The target is molybdenum cofactor biosynthesis protein B from Phycisphaerae, possibly just one domain of it: MSYQQHQAQAAVIVAGIAIVTLSDTRTEADDTSGQSIRKSVEHAGHIVARYQLIRDEPAELRVVLEALLADASVDVILTNGGTGISRRDQTIDVIERVIDKPLPGYGELFRMLSWEQIGSGAMLSRACGGVARGKLLFAMPGSTKAVELAMSRLILPELKHLLKELRK

The starting design is an 84-residue helical minibinder: SRRELRELRRATRAFARELRRRARRRGNDRRLRAFARFLDALVDAGDIVRDDLIADGVSERDADRIVAEALRSRLERWREQVRQ

A model of the two together, with the target as the first chain:
Amino acid sequence: MSYQQHQAQAAVIVAGIAIVTLSDTRTEADDTSGQSIRKSVEHAGHIVARYQLIRDEPAELRVVLEALLADASVDVILTNGGTGISRRDQTIDVIERVIDKPLPGYGELFRMLSWEQIGSGAMLSRACGGVARGKLLFAMPGSTKAVELAMSRLILPELKHLLKELRK
Amino acid sequence: SRRELRELRRATRAFARELRRRARRRGNDRRLRAFARFLDALVDAGDIVRDDLIADGVSERDADRIVAEALRSRLERWREQVRQ
């Protein structure tokens, strides 16, 4: 199959995206990171099927993730926030429990790229992702810089290819 | 409590039914129908999470409380959004 044919086939893939913001303090109006994710998803030709602003609570996240995993309109789940190392920061633990095929390279590349911006502070960047019940799930830190990095450099460039691979 | 969880499940499904009624009045509004489906999925998800907590050794009382709090938080937020 030619490169042009491969690109044309990938270009018709439209994903249903769920955006989940974890924050005890943000509202929908001031969720700049969630808005940035929405804009980049729509610019890339995908559909935001769900947006959820939830408290940074493990059970609330787990209930929302289970509902999104069961939703036929959702192909990709993107979470932001809750990725620190405090006792309350259990987002990564919840996400890792629902992932059935991890993509450790996502987190590794995120931290490598984050190093270029913030140096050793990249140690705290607990981004992770993988496959969960035939869907893609990516977690990223909640800052606008972190979501822009994850979306523009990692997730969106590969998203259509990853979805094509899942659907084989 | 178990009674509180049952009441929240019922209220969440009732809200989903109300959203479907509003969607029909608004020409089968896709956004409202999608919210209604998600609310039903959220109730089912609560059952899954409750069972997993119990399997992990959480008491039935605590599992009920944890799931009820999660459902209450989501239901209250959506009711406020729709009223606005």

The site centers on a target helix running from Ala59 to Leu68, where nonpolar Val63, Val64 and Ala67 lie among charged Glu60, Arg62 and Glu66. Beside it is a strand, Arg50 to Ile54, with Glu28 on a nearby loop. The binder's second helix lies mainly against the target helix, while its third reaches across Glu60 to the strand. All structures and binding effects here are predictions from evaluating modelled interfaces, and nothing is measured.

## Step 1: Leu42→Ile and Glu69→Ile

This pair ranks lower than the starting design. Binder Leu42 rests on target Val63 and Val64; isoleucine keeps both and adds Ala67. Binder position 69 makes no lasting contact either way. Elsewhere, binder Ala70 gains target Ala59, while binder Arg74 loses its packing against Glu60. Isoleucine's branch near the backbone may suit these helices less well, but neither change can be singled out.

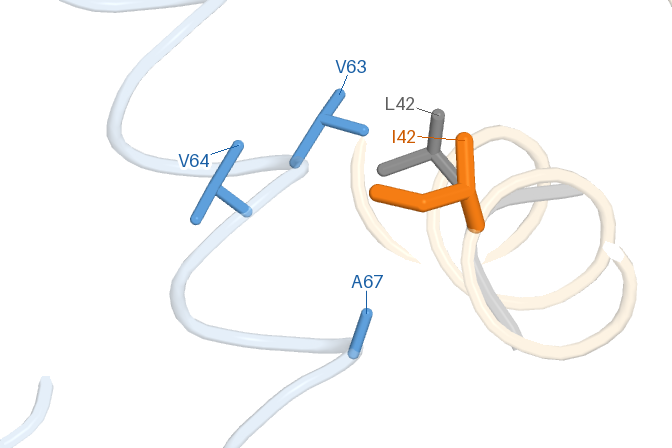
Leu42→Ile beside target Val63, Val64 and Ala67, with the old side chain gray, the new one orange and target residues blue. The close-ups each come from a single predicted structure, whose polar contacts are dashed; a bond that most other predictions lack is treated as absent in the text.

## Step 2: Val49→Ser

Serine is predicted to diminish binding sharply. Binder Val49 lies against target Arg62 and Val63, and without it the model finds no reliable placement. A small hydroxyl side chain is probably a poor cover for that greasy surface.

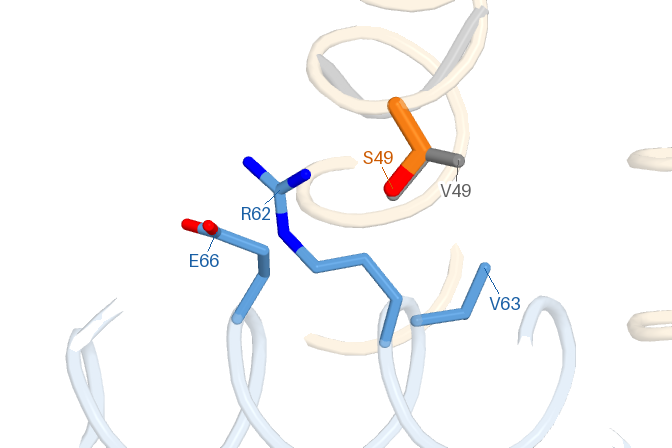
Val49→Ser overlaid on the earlier pose, near target Arg62, Val63 and Glu66.

## Step 3: Arg2→Lys and Phe38→Trp

The calculation favors this pair, which becomes the current lead. Binder Phe38 contacts target Gln52, Ala67 and Leu68; the larger indole keeps all three and reaches Arg50. Binder Leu42 loosens from Val63, and binder Trp78 from Gln52. Position 2 stays off the interface, so the broader ring bridging helix and strand is the likelier cause, though it is not tested alone.

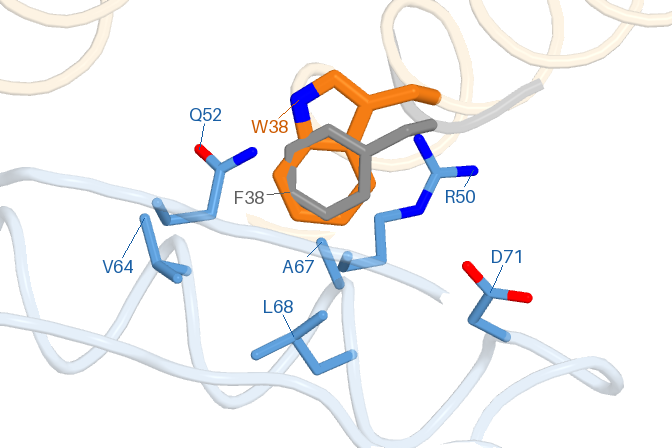
Phe38→Trp among target Arg50, Gln52, Val64, Ala67, Leu68 and Asp71.

## Step 4: Ala34→Gly and Ala45→Ser

Together these are predicted to destabilize the complex severely, and the docking becomes uncertain. In the current lead, binder Ala34 only grazes target Arg50, whereas Ala45 nestles against Val63, Glu66 and Ala67. Glycine may weaken the helix, and serine puts a hydroxyl into a largely nonpolar contact; either could be responsible.

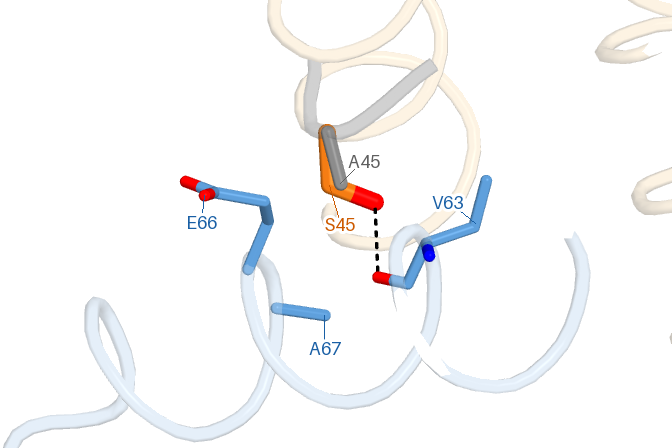
Ala45→Ser against target Val63, Glu66 and Ala67.

## Step 5: Val49→Tyr

Tyrosine ranks far lower than the current lead. It keeps target Arg62 but trades Val63 for Ala59, suggesting that the ring cannot settle where valine sits. Binder Asp52 gains packing on Arg62 and a salt bridge to target Arg97, which evidently does not compensate, and binder Arg74 loses packing on Glu60.

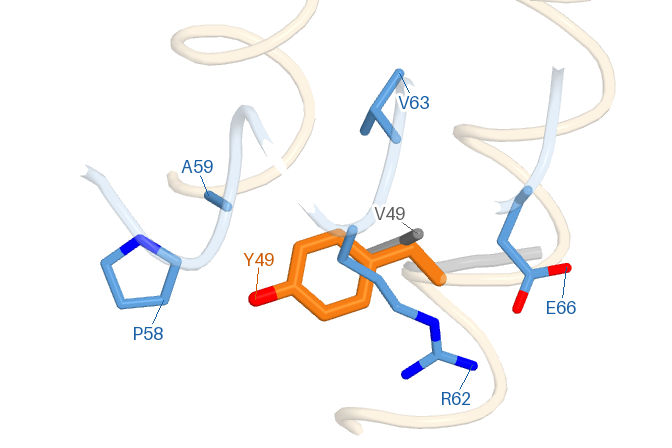
Val49→Tyr with target Pro58, Ala59, Arg62, Val63 and Glu66.

## Step 6: Leu42→Arg and Asp56→Glu

The pair is strongly disfavored by the calculation, with no dependable binding geometry. Binder Leu42 only brushes target Val63 and Ala67 in the current lead, but arginine would bring a charge to that nonpolar patch. Glutamate retains the charge with which binder Asp56 pairs with target Arg97, yet its extra length may misplace it.

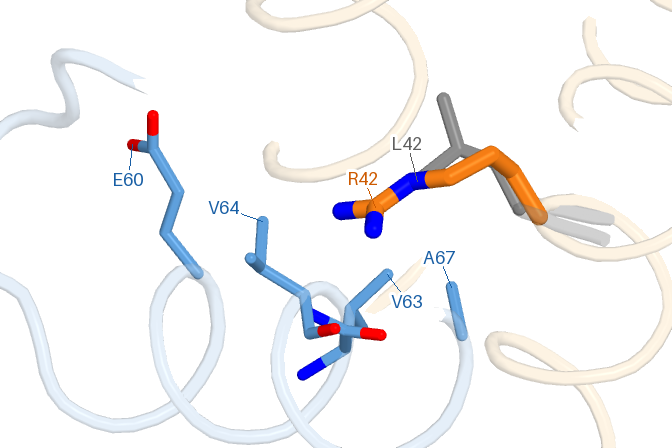
Leu42→Arg superimposed on the earlier pose, near target Glu60, Val63, Val64 and Ala67.

## Step 7: Ala45→Val and Ser73→Pro

A large drop in predicted binding follows, and the binder cannot be placed with confidence. Valine may crowd target Val63, Glu66 and Ala67, where the binder's alanine fits closely. Proline removes the hydroxyl that binder Ser73 offers target Glu60 and probably distorts the third helix.

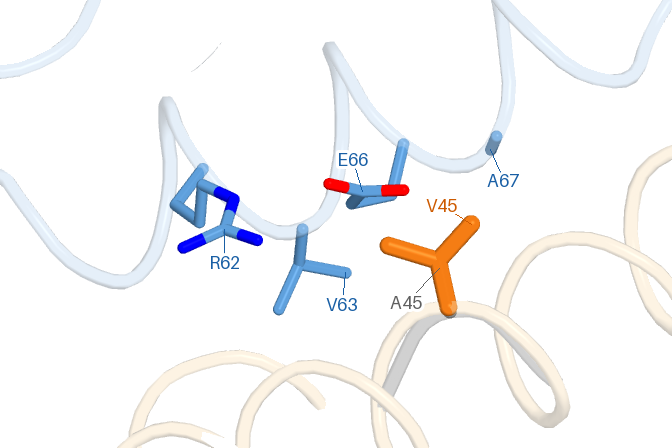
Ala45→Val set on the earlier pose, beside target Arg62, Val63, Glu66 and Ala67.

## Step 8: Asp56→Ala

This single change is predicted to destabilize the complex greatly. Alanine cannot make binder Asp56's salt bridge to target Arg97, and no convincing pose remains. That peripheral charge pair may help orient the current lead.

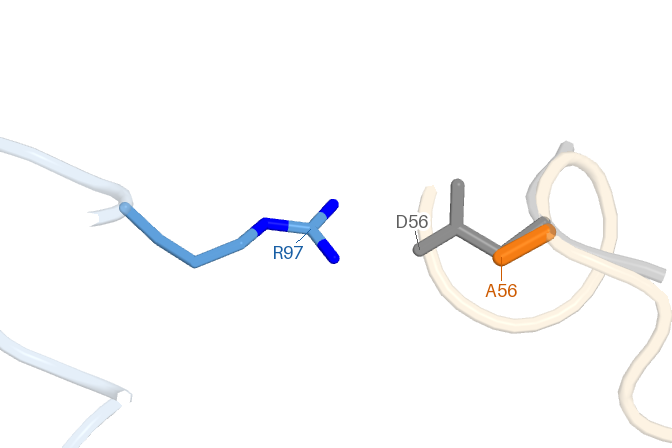
Asp56→Ala overlaid on the earlier pose, opposite target Arg97.

## Step 9: Trp78→Gln

Glutamine is predicted to boost binding substantially, and the variant becomes the current lead. Neither side chain holds a steady target contact at binder position 78. Binder Trp38, however, now reaches target Val64, while binder Arg77 slips from Leu53. Removing an idle, bulky ring may let Trp38 seat better, although the contacts hardly explain so large a gain.

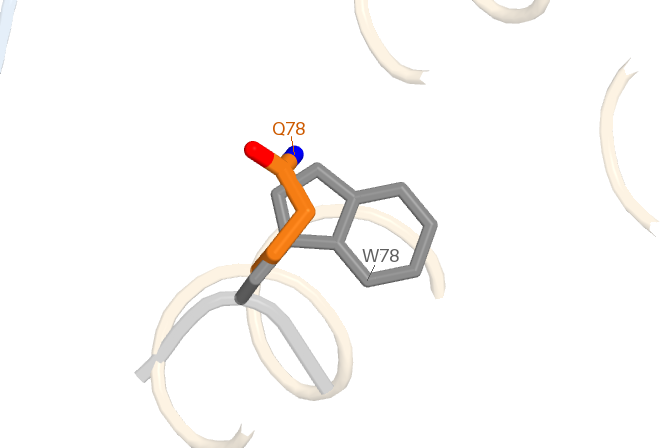
Trp78→Gln, with no target residue near enough to be drawn.

## Step 10: Ala45→Lys and Asp52→Tyr

These changes rank far below the current lead and leave the pose unresolved. Lysine could in principle pair with target Glu66, but it must fit its long chain into the space of binder Ala45, against Val63 and Ala67. Tyrosine also abolishes binder Asp52's salt bridge to target Arg62.

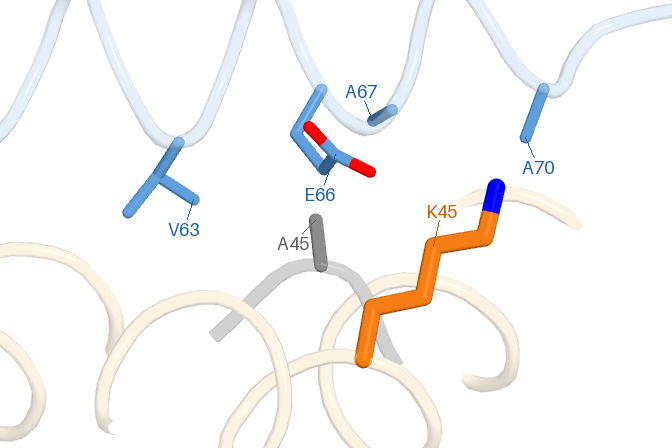
Ala45→Lys placed on the earlier pose, with target Val63, Glu66, Ala67 and Ala70.

## Step 11: Asp56→Trp and Arg77→Trp

The calculation heavily disfavors the two tryptophans and yields no trustworthy arrangement. Binder Arg77 has only a marginal contact with target Leu53 to lose. Asp56 gives up its pairing with target Arg97, as in step 8, so that loss alone could account for the result.

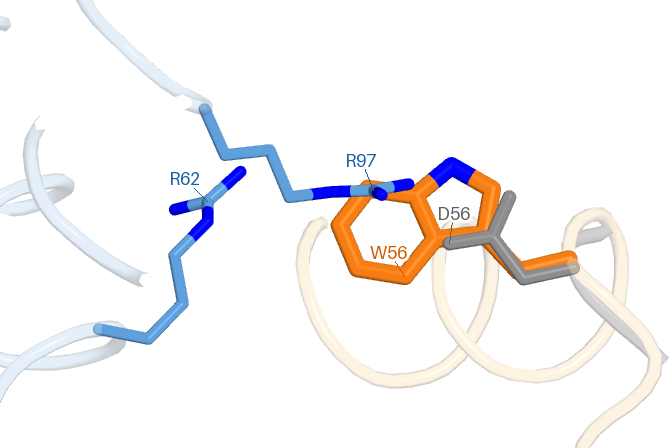
Asp56→Trp superimposed on the earlier pose, near target Arg62 and Arg97.

## Step 12: Ile48→Tyr and Gln81→Lys

This combination is predicted to diminish binding. At binder position 48, tyrosine leans on target Glu66 just as isoleucine does, adding bulk without a new partner. Binder Gln81 hydrogen-bonds to target Glu28, but lysine, despite its complementary charge, bonds to the Tyr51 backbone instead. The contacts do not show which change is costly.

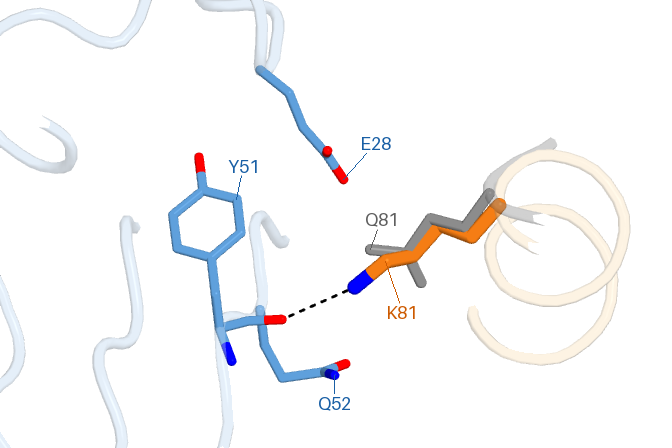
Gln81→Lys near target Glu28, Tyr51 and Gln52.

## Step 13: Ala45→Glu and Val49→Arg

The variant ranks much lower, with no well-defined docking. Both small binder residues normally cover target Val63. Their replacements are long and charged, and each probably meets a like charge: Glu45 faces target Glu66, and Arg49 faces target Arg62.

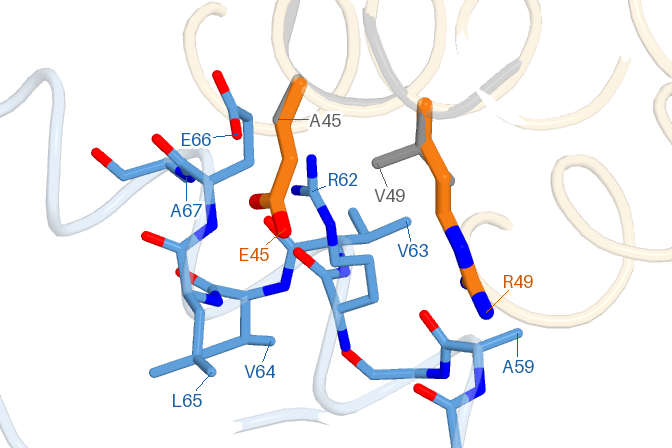
Ala45→Glu and Val49→Arg laid on the earlier pose, along target residues Pro58 to Ala67.

## Step 14: Val49→Ile

Isoleucine is strongly disfavored by the calculation. It adds just one carbon and still touches target Arg62 and Val63. However, binder Trp38 loses Val64 and binder Arg77 regains Leu53, reversing the shifts of step 9. The extra bulk may nudge the whole helix, which would mean that position 49 demands a precise size as well as a nonpolar side chain.

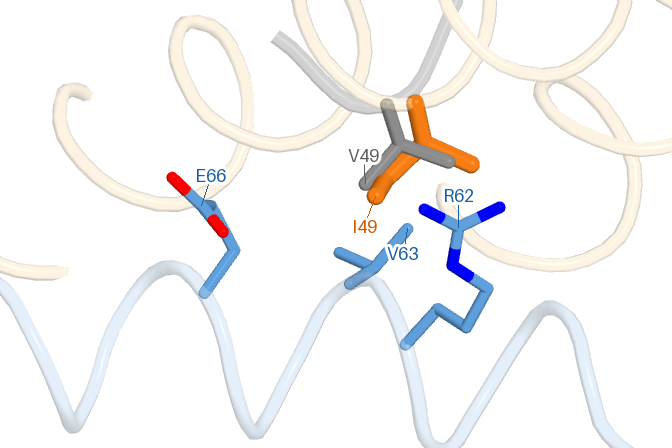
Val49→Ile against target Arg62, Val63 and Glu66.

## Step 15: Leu8→Glu and Arg74→Leu

The pair is predicted to stabilize the complex and is carried forward. Binder position 8 has no persistent target contact before or after. Binder Arg74 makes a salt bridge to target Glu60 and hydrogen bonds to Gln52 and the Leu53 backbone. Leucine surrenders these, but keeps the packing on Ile54, Glu60 and Val64 and adds Val63. Meanwhile, binder Gln78 picks up a hydrogen bond to target Gln52, and Gln81 one to the Tyr51 backbone. Leucine plausibly suits this greasy patch better than a partly buried charge, though Glu8 may also contribute.

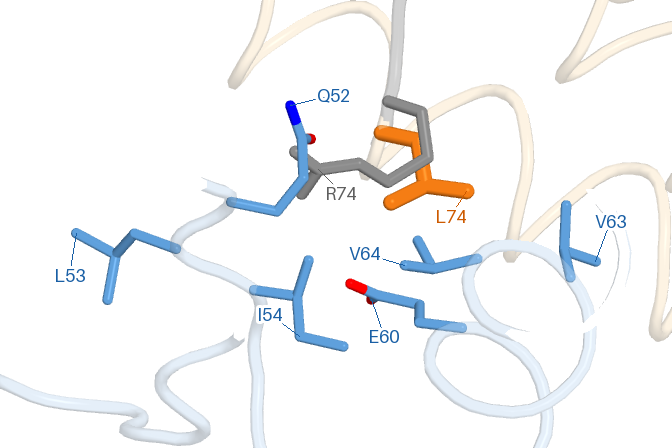
Arg74→Leu among target Gln52, Leu53, Ile54, Glu60, Val63 and Val64.

## The resulting design

The best design carries Arg2→Lys, Leu8→Glu, Phe38→Trp, Arg74→Leu and Trp78→Gln. It ranks far higher than the start, and its interface is predicted with confidence: SKRELREERRATRAFARELRRRARRRGNDRRLRAFARWLDALVDAGDIVRDDLIADGVSERDADRIVAEALRSLLERQREQVRQ

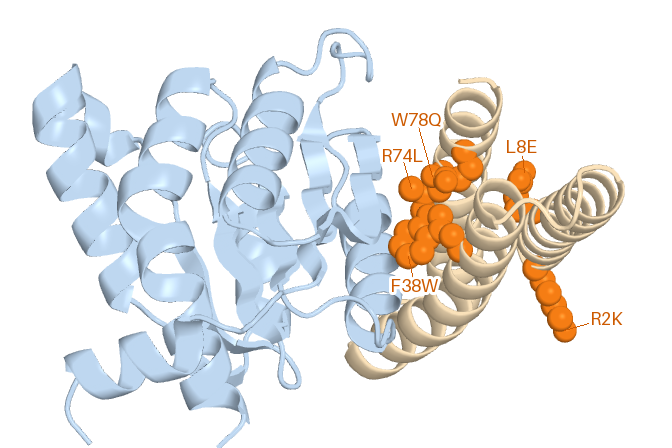
The final complex, with the target pale blue, the binder pale orange and side chains that differ from the start as orange spheres.

The predictions favor a closely fitted nonpolar center over target Val63, Val64 and Ala67. On the binder, that means a broad aromatic at 38, leucines at 42 and 74, and small side chains at 45 and 49. Valine beats every alternative tried at 49. Alanine appears preferred at 45, although it is only ever replaced alongside another change.

Around this center, the calculations favor polar partners: binder Asp52 for target Arg62, Ser73 for Arg55 and Glu60, and Gln78 and Gln81 for the strand. Binder Asp56 is also worth keeping, since every variant replacing it ranks far lower, even though its bridge to target Arg97 is not among the final contacts. The predictions argue against extra bulk or polarity at 45 and 49, a large ring at 78 and, less certainly, charge over the target's valines or helix-breaking residues in the contacting helices.